Engineer: What is the target, and where does the binder sit on it?

Analyst: It is a bacterial isochorismatase associated with the siderophore enterobactin, possibly just one domain of it. The binder, a nanobody, is modelled against a patch of helices and adjoining loops that mixes hydrophobic, polar and charged side chains. All structures and outcomes here come from computation, not from experiment.

Engineer: Here is the target sequence: MSEIPGTKEELRALIAEKLEIDPGEIADDDDLIEWGLNSVTTMGLAGRWRRAGLDVDAKTLVRNVTVNGWWALLAAA

And here is the starting nanobody: QVQLQESGGGLVQAGGSLRLSCTASGRTFNIEATGWFRQAPGKDREFVAAISSSGSSTDNAGSVKGRFTISRDNAKNTVYLQMNSLKPEDTAVYYCAASRWPFLDDEEFYAYWGQGTQVTVSS

Backbone model:
């Protein structure tokens, strides 16, 4: 079972792993689509986090596709 | 960075058929869905039909199910809307639209839009 990132740095590392880049390359407000994030990865993360108890869906995630935007959603849960 | 060009609109008698085409150009590699929306005078734009870039998923508005068929030809970067059994209420400007996301019927997620093609169905 996948766990929800507990820190912004864990979230950045997870995103960087999916994109196959170094976490240090991603700025907090970078558009992750421009880094190559695709719908398959986004749907997978949304589903994984919902199964772990997070009340957020894929449409919510795609409205602000940045480390800051996603961390705000995860931290508020 | 994605341009969409519609063609195939025109005047047709009720009960007739038209086929609309939408050809995409530019940086199309991120497109996950292509669809058609329409806007009649004085009304809000509404979803008509959409197809995923793989062609494996389609969705049609209830008002056109059984009459309109969406398809694609990936070699030509073209999506088609076959409109059969046309009715005067189908009269509208038809817009091709494309999305980076697979939310087929949700206009919010369509980032790229054509200029539209007029379809007029006379009674």
């Amino acid at each position: 079972m996948s766990e929800i990132p507990g820190t912004k740095e864990e979230l950045r590392a997870l995103i960087a792993e999916k994109l196959e880049i170094d976490p240090g390359e991603i700025a907090d407000d970078d558009d992750l689509i421009e880094w190559g994030l695709n719908s398959v990865t986004t749907m997978g993360l949304a589903g994984r986090w919902r199964r772990a108890g997070l009340d957020v869906d894929a449409k919510t995630l795609v409205r602000n596709v940045t480390v800051n935007g996603w961390w705000a959603l995860l931290a508020a849960a | 960075q994605v341009q969409l060009q519609e063609s195939g609109g025109g005047l047709v008698q009720a009960g007739g058929s038209l086929r609309l085409s939408c050809t995409a150009s530019g940086r199309t590699f991120n497109i996950e869905a292509t669809g058609w929306f329409r806007q009649a005078p004085g009304k809000d734009r509404e979803f008509v039909a959409a197809i995923s870039s793989s062609g494996s998923s389609t969705d049609n508005a209830g008002s056109v199910k059984g009459r309109f068929t969406i398809s694609r030809d990936n070699a030509k970067n073209t999506v088609y809307l076959q409109m059969n059994s046309l009715k005067p209420e189908d009269t509208a400007v038809y817009y091709c639209a494309a999305s980076r996301w697979p939310f087929l019927d949700d206009e919010e997620f369509y980032a790229y839009w054509g200029q539209g093609t007029q379809v007029t169905v006379s009674s």

Numbering runs sequentially along each chain, with no antibody scheme. What makes the initial interface?

Analyst: Mostly the binder's CDR3, where Arg100, Trp101, Pro102, Phe103 and Phe109 rest against the target, and Asp106 and Glu108 form salt bridges. Glu32 contributes from CDR1.

Engineer: The first step is W101F, in CDR3. How does it fare?

Analyst: It is predicted to be deleterious. The binder's Trp101 touches the target's Ile33, Ser39, Thr42 and Val62, whereas phenylalanine reaches only Ile33 and Val62. The binder's Phe103 also loses Val62. New contacts elsewhere, including two salt bridges, do not compensate, which suggests that the smaller ring covers this surface too poorly. The starting design remains the incumbent, the best so far, on which each step builds.

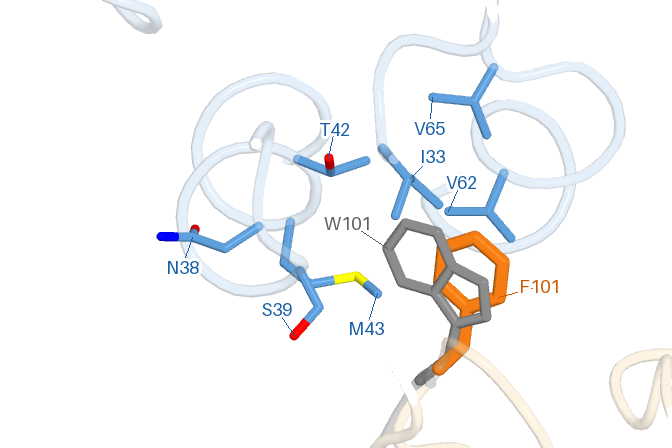
W101F beside the target's Ile33, Ser39, Thr42 and Val62, with the old side chain gray, the new one orange and target residues blue. Each close-up shows one of several predicted models, with close polar atoms joined by dashes; a bond that most other predictions lack is treated as absent in the text.

Engineer: What about D106S and F109Y together, both in CDR3?

Analyst: The pair is computed to be unfavorable and is dropped. In the incumbent, Asp106 forms a salt bridge with the target's Lys59, and Phe109 lies against Lys59, Val62 and Arg63. Serine removes a charge and tyrosine adds a hydroxyl, but the variant cannot be placed reliably, so its contacts are unknown and neither edit can be singled out.

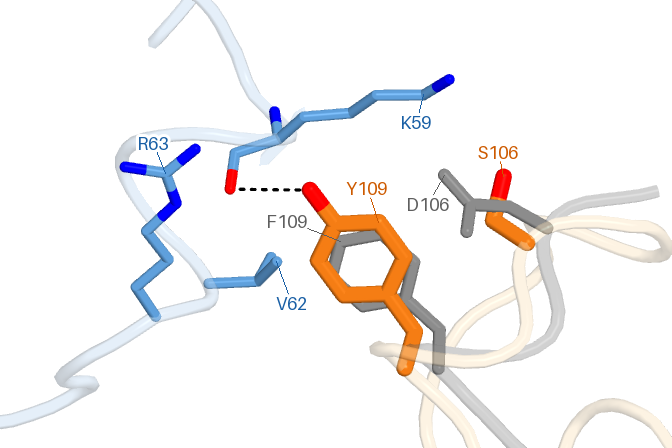
D106S and F109Y, with the target's Lys59, Val62 and Arg63.

Engineer: And L104M, in the same loop?

Analyst: That is predicted to be neutral, so the incumbent stays. Neither leucine nor methionine makes a lasting contact with the target, which fits a position where one hydrophobic side chain can stand in for another.

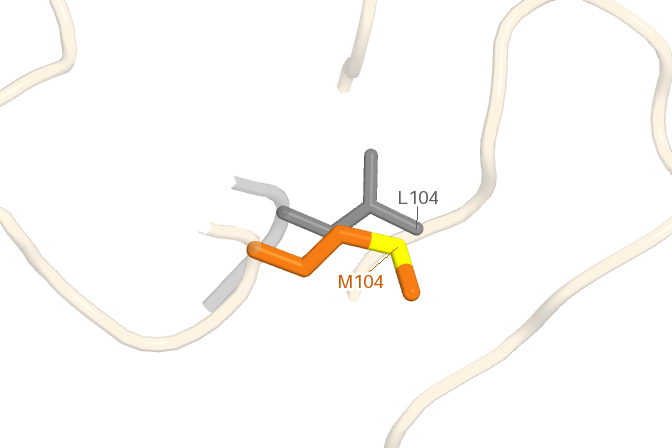
L104M, with no target residue close enough to be drawn.

Engineer: What happens with N30H in CDR1 plus P102L in CDR3?

Analyst: Together they are predicted to be beneficial, giving a new incumbent. Asn30 has no consistent contact, while His30 settles against the target's Ile33. Pro102 touches the target's Met43; Leu102 instead meets Ser39 and hydrogen-bonds to it through its own backbone. Leucine has the backbone NH that proline lacks, which may allow this.

Elsewhere, the binder's Arg27 and Arg100 gain salt bridges to the target's Glu34 and Asp31, and Glu32 bonds to the backbone of Ser39, although Trp101 loses Thr42. The credit cannot be divided between the two edits.

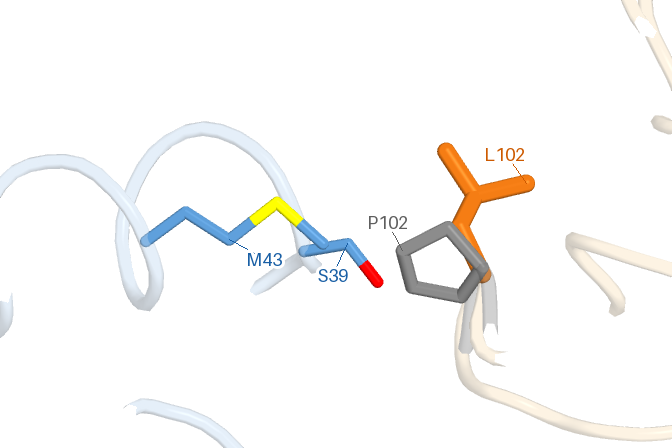
P102L, with the target's Ser39 and Met43.

Engineer: How does E108W, in CDR3, compare with that design?

Analyst: It is computed to be strongly unfavorable, and is not kept. The binder's Glu108 forms a salt bridge with the target's Arg63, which tryptophan can only lean on. Trp101 regains Thr42 but loses Asn38, Leu102 stops packing against Ser39, and Phe109 loses Arg63. The likely cost is a missing charge partner, compounded by bulk that unsettles the loop.

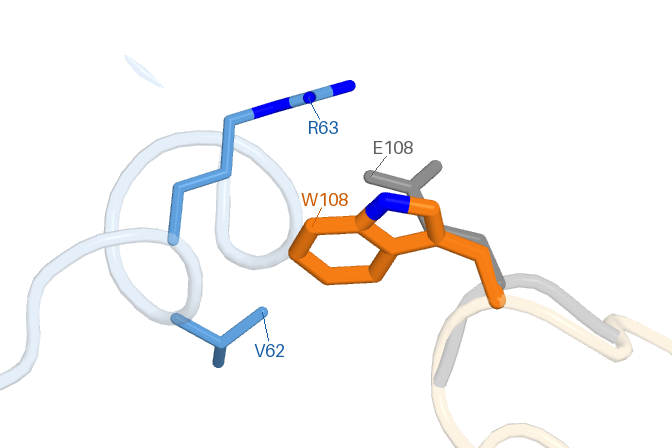
E108W, with the target's Val62 and Arg63.

Engineer: What does R100H do, also in CDR3?

Analyst: This edit is computed to be favorable and joins the incumbent. The binder's Arg100 touches the target's Ile33 and forms a salt bridge with Asp31; histidine keeps only the Ile33 contact. The contacts do not explain the gain, though the bridge is evidently dispensable in the model.

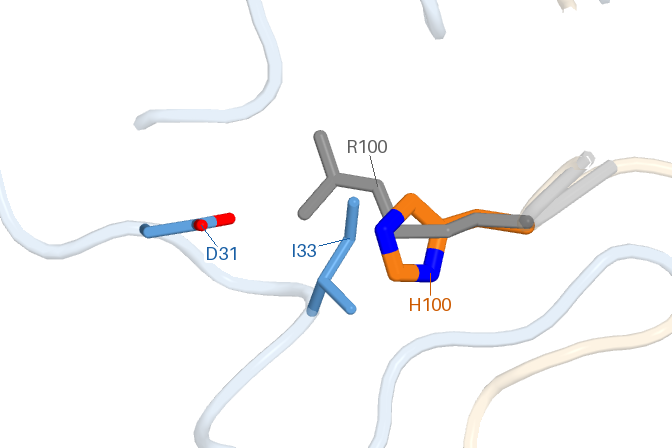
R100H, with the target's Asp31 and Ile33.

Engineer: Suppose CDR3 takes both D106E and F109R?

Analyst: The combination is predicted to be highly deleterious and is discarded. No dependable binding arrangement emerges to compare with the contacts of Asp106 and Phe109. Glutamate preserves the negative charge with a longer reach, while arginine brings positive charge to a spot beside the target's Lys59 and Arg63. Repulsion is plausible, but this step cannot separate the edits.

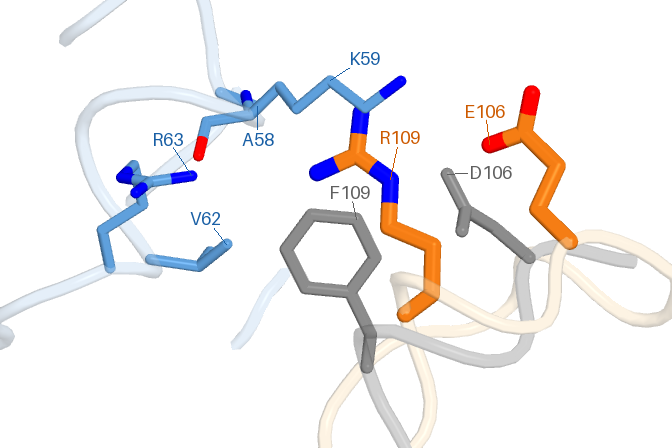
D106E and F109R, with the target's Ala58, Lys59, Val62 and Arg63.

Engineer: And two tyrosines, R27Y in CDR1 and L102Y in CDR3?

Analyst: They are computed to be very unfavorable, leaving the incumbent unchanged. Arg27's salt bridge to the target's Glu34 disappears, and Tyr27 finds no stable contact in its place. Tyr102 keeps the backbone hydrogen bond to the target's Ser39 but packs against Met43 instead. The lost charge pair, the larger ring or both could be responsible.

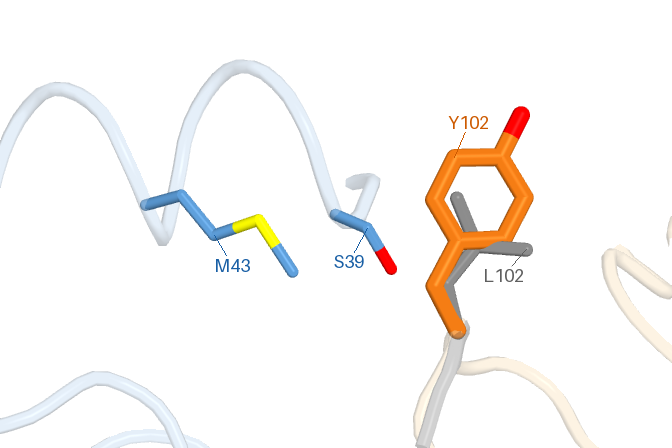
L102Y, with the target's Ser39 and Met43.

Engineer: What about F103Y, which adds a hydroxyl in CDR3?

Analyst: It is predicted to be deleterious, so phenylalanine stays. The binder's Phe103 nestles among the target's Met43, Ala58, Lys59 and Val62. Tyrosine gains a hydrogen bond to the backbone of Lys59 but touches none of the other three, and the binder's Glu32 stops packing against Ser39. One polar bond seems a poor exchange for that largely hydrophobic seat.

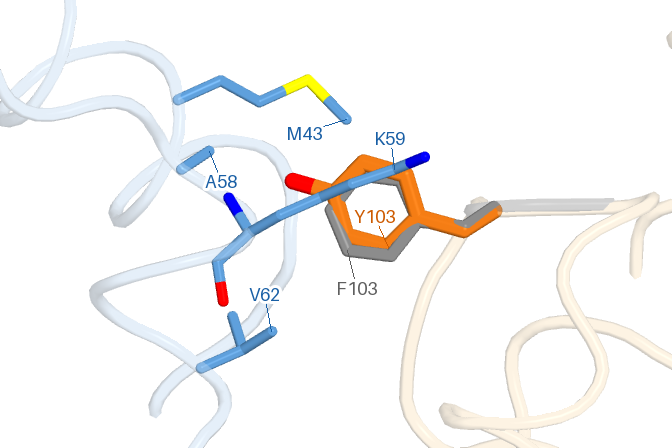
F103Y, with the target's Met43, Ala58, Lys59 and Val62.

Engineer: And F103L at the same position?

Analyst: Leucine is predicted to be strongly deleterious and is also set aside. It touches only the target's Lys59 and offers no hydrogen bond in return. Taken with tyrosine, this suggests that the site needs both the reach of an aromatic ring and a nonpolar tip.

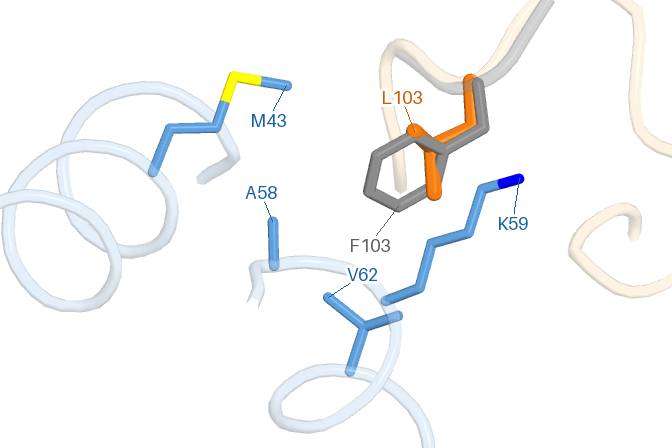
F103L, with the target's Met43, Ala58, Lys59 and Val62.

Engineer: How does L102R fare next door?

Analyst: The edit is computed to be unfavorable, and Leu102 is retained. Arginine keeps both the backbone hydrogen bond and the packing with the target's Ser39, so the contacts give no explanation. A charge near the target's hydrophobic Val40 and Met43 might be costly, but that is conjecture.

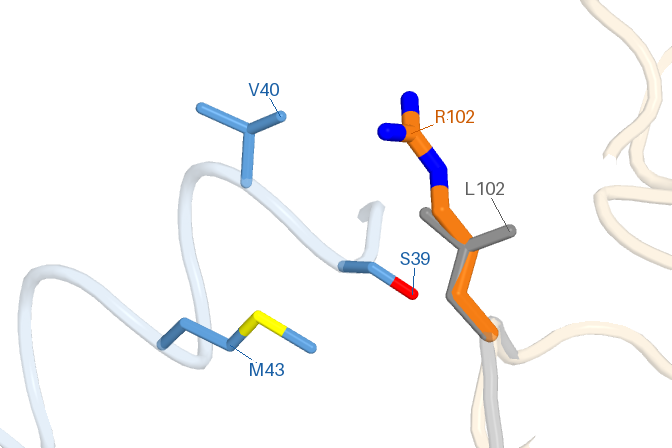
L102R, with the target's Ser39, Val40 and Met43.

Engineer: What comes of F29Q, in CDR1?

Analyst: It is predicted to be beneficial and is carried into the incumbent. Neither the binder's Phe29 nor Gln29 holds a contact with the target, so any benefit is presumably indirect, perhaps through the shape of CDR1.

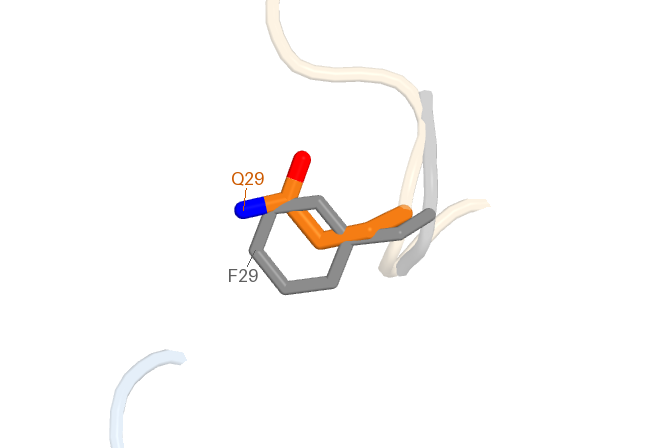
F29Q, with no target residue near enough to appear.

Engineer: What about F109P, in CDR3?

Analyst: Proline is computed to be severely unfavorable there, and the incumbent stands. Phe109 spans the target's Lys59, Val62 and Arg63, whereas the variant's position on the target is too uncertain to read contacts from. Proline removes the aromatic surface and constrains the backbone, and either could matter.

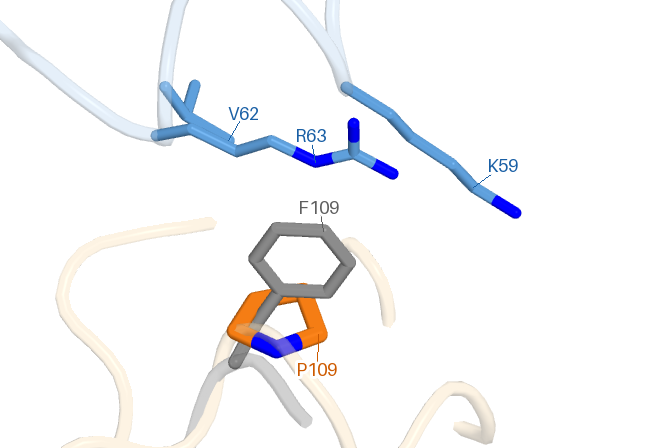
F109P, with the target's Lys59, Val62 and Arg63.

Engineer: And F109L?

Analyst: It is predicted to be highly deleterious and is not adopted. Leucine reaches the target's Val62 but misses Lys59 and Arg63. Hydrophobicity alone appears insufficient: a flat ring can lie along the long lysine and arginine side chains in a way that leucine seemingly cannot.

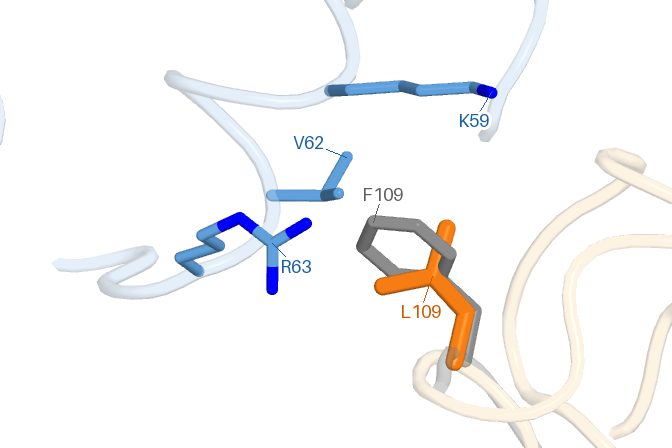
F109L, with the target's Lys59, Val62 and Arg63.

Engineer: How does W101F behave in the present incumbent?

Analyst: Here it is computed to be strongly unfavorable, so tryptophan remains. The binder's Trp101 now touches the target's Ile33, Leu37, Asn38, Ser39, Val62 and Val65. Phenylalanine again holds only Ile33 and Val62, and the binder's Phe103 loses Met43. The penalty is larger than in the starting design, probably because tryptophan now has more to lose.

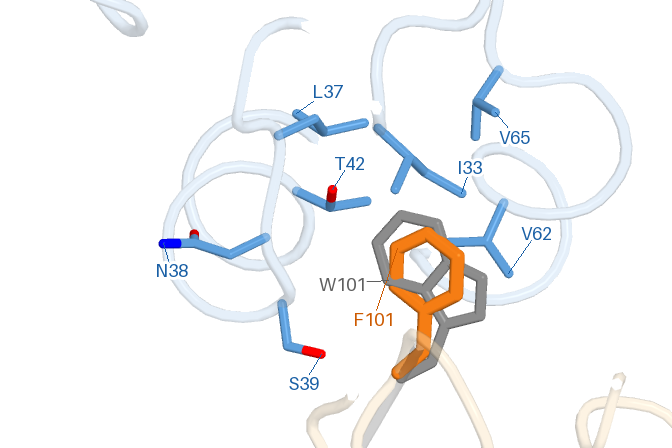
W101F, with the target's Ile33, Leu37, Asn38, Ser39, Thr42, Val62 and Val65.

Engineer: And F109E, which puts an acid into CDR3?

Analyst: That is predicted to be deleterious by a wide margin, and is dropped. Glu109 forms a salt bridge with the target's Arg63 but gives up the ring's packing against Lys59, Val62 and Arg63. The binder's His30 picks up Glu34, while Trp101 loses Leu37. As with leucine, lost coverage is the likely problem, and a complementary charge does not make up for it.

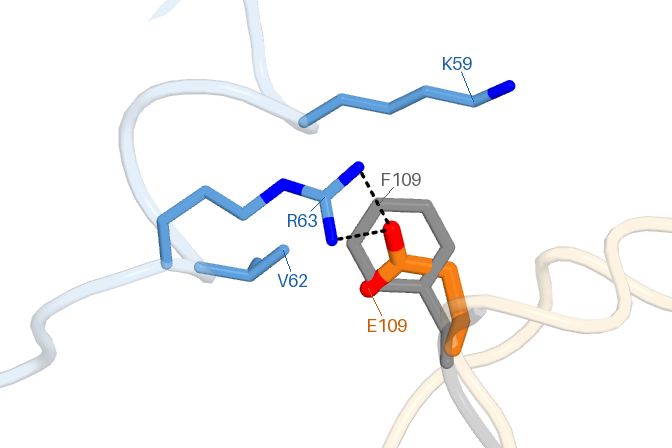
F109E, with the target's Lys59, Val62 and Arg63.

Engineer: Which design is best overall?

Analyst: The one carrying F29Q, N30H, R100H and P102L. It is computed to be far more favorable than the start, with a confidently predicted interface.

Its sequence is: QVQLQESGGGLVQAGGSLRLSCTASGRTQHIEATGWFRQAPGKDREFVAAISSSGSSTDNAGSVKGRFTISRDNAKNTVYLQMNSLKPEDTAVYYCAASHWLFLDDEEFYAYWGQGTQVTVSS

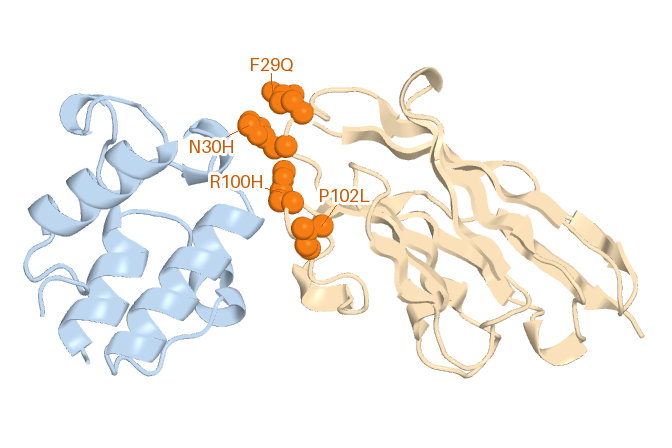
The whole final complex, with the target pale blue, the binder pale orange and side chains that differ from the start as orange spheres.

Engineer: So what does this target want from a binder?

Analyst: The predictions favor an aromatic core in CDR3: Trp101 spread from the target's Ile33 across to Val62 and Val65, Phe103 among Met43, Ala58, Lys59 and Val62, and Phe109 over Lys59, Val62 and Arg63. Beside it, they favor an acid at binder position 108 facing Arg63. The salt bridges from Asp106 to the target's Lys59 and from Arg27 to Glu34 look worth keeping, though neither binder residue is edited alone.

The favored design also sets His30 and His100 against the target's Ile33, and has Glu32 and the backbone of Leu102 hydrogen-bonding to Ser39. Away from the target, glutamine is preferred to phenylalanine at 29, and 104 accepts leucine or methionine.

The predictions argue against shrinking any of the three core rings, adding a hydroxyl at 103, placing arginine at 102 or replacing the acid at 108 with tryptophan. Above all, they disfavor giving up broad aromatic packing for a single hydrogen bond or salt bridge.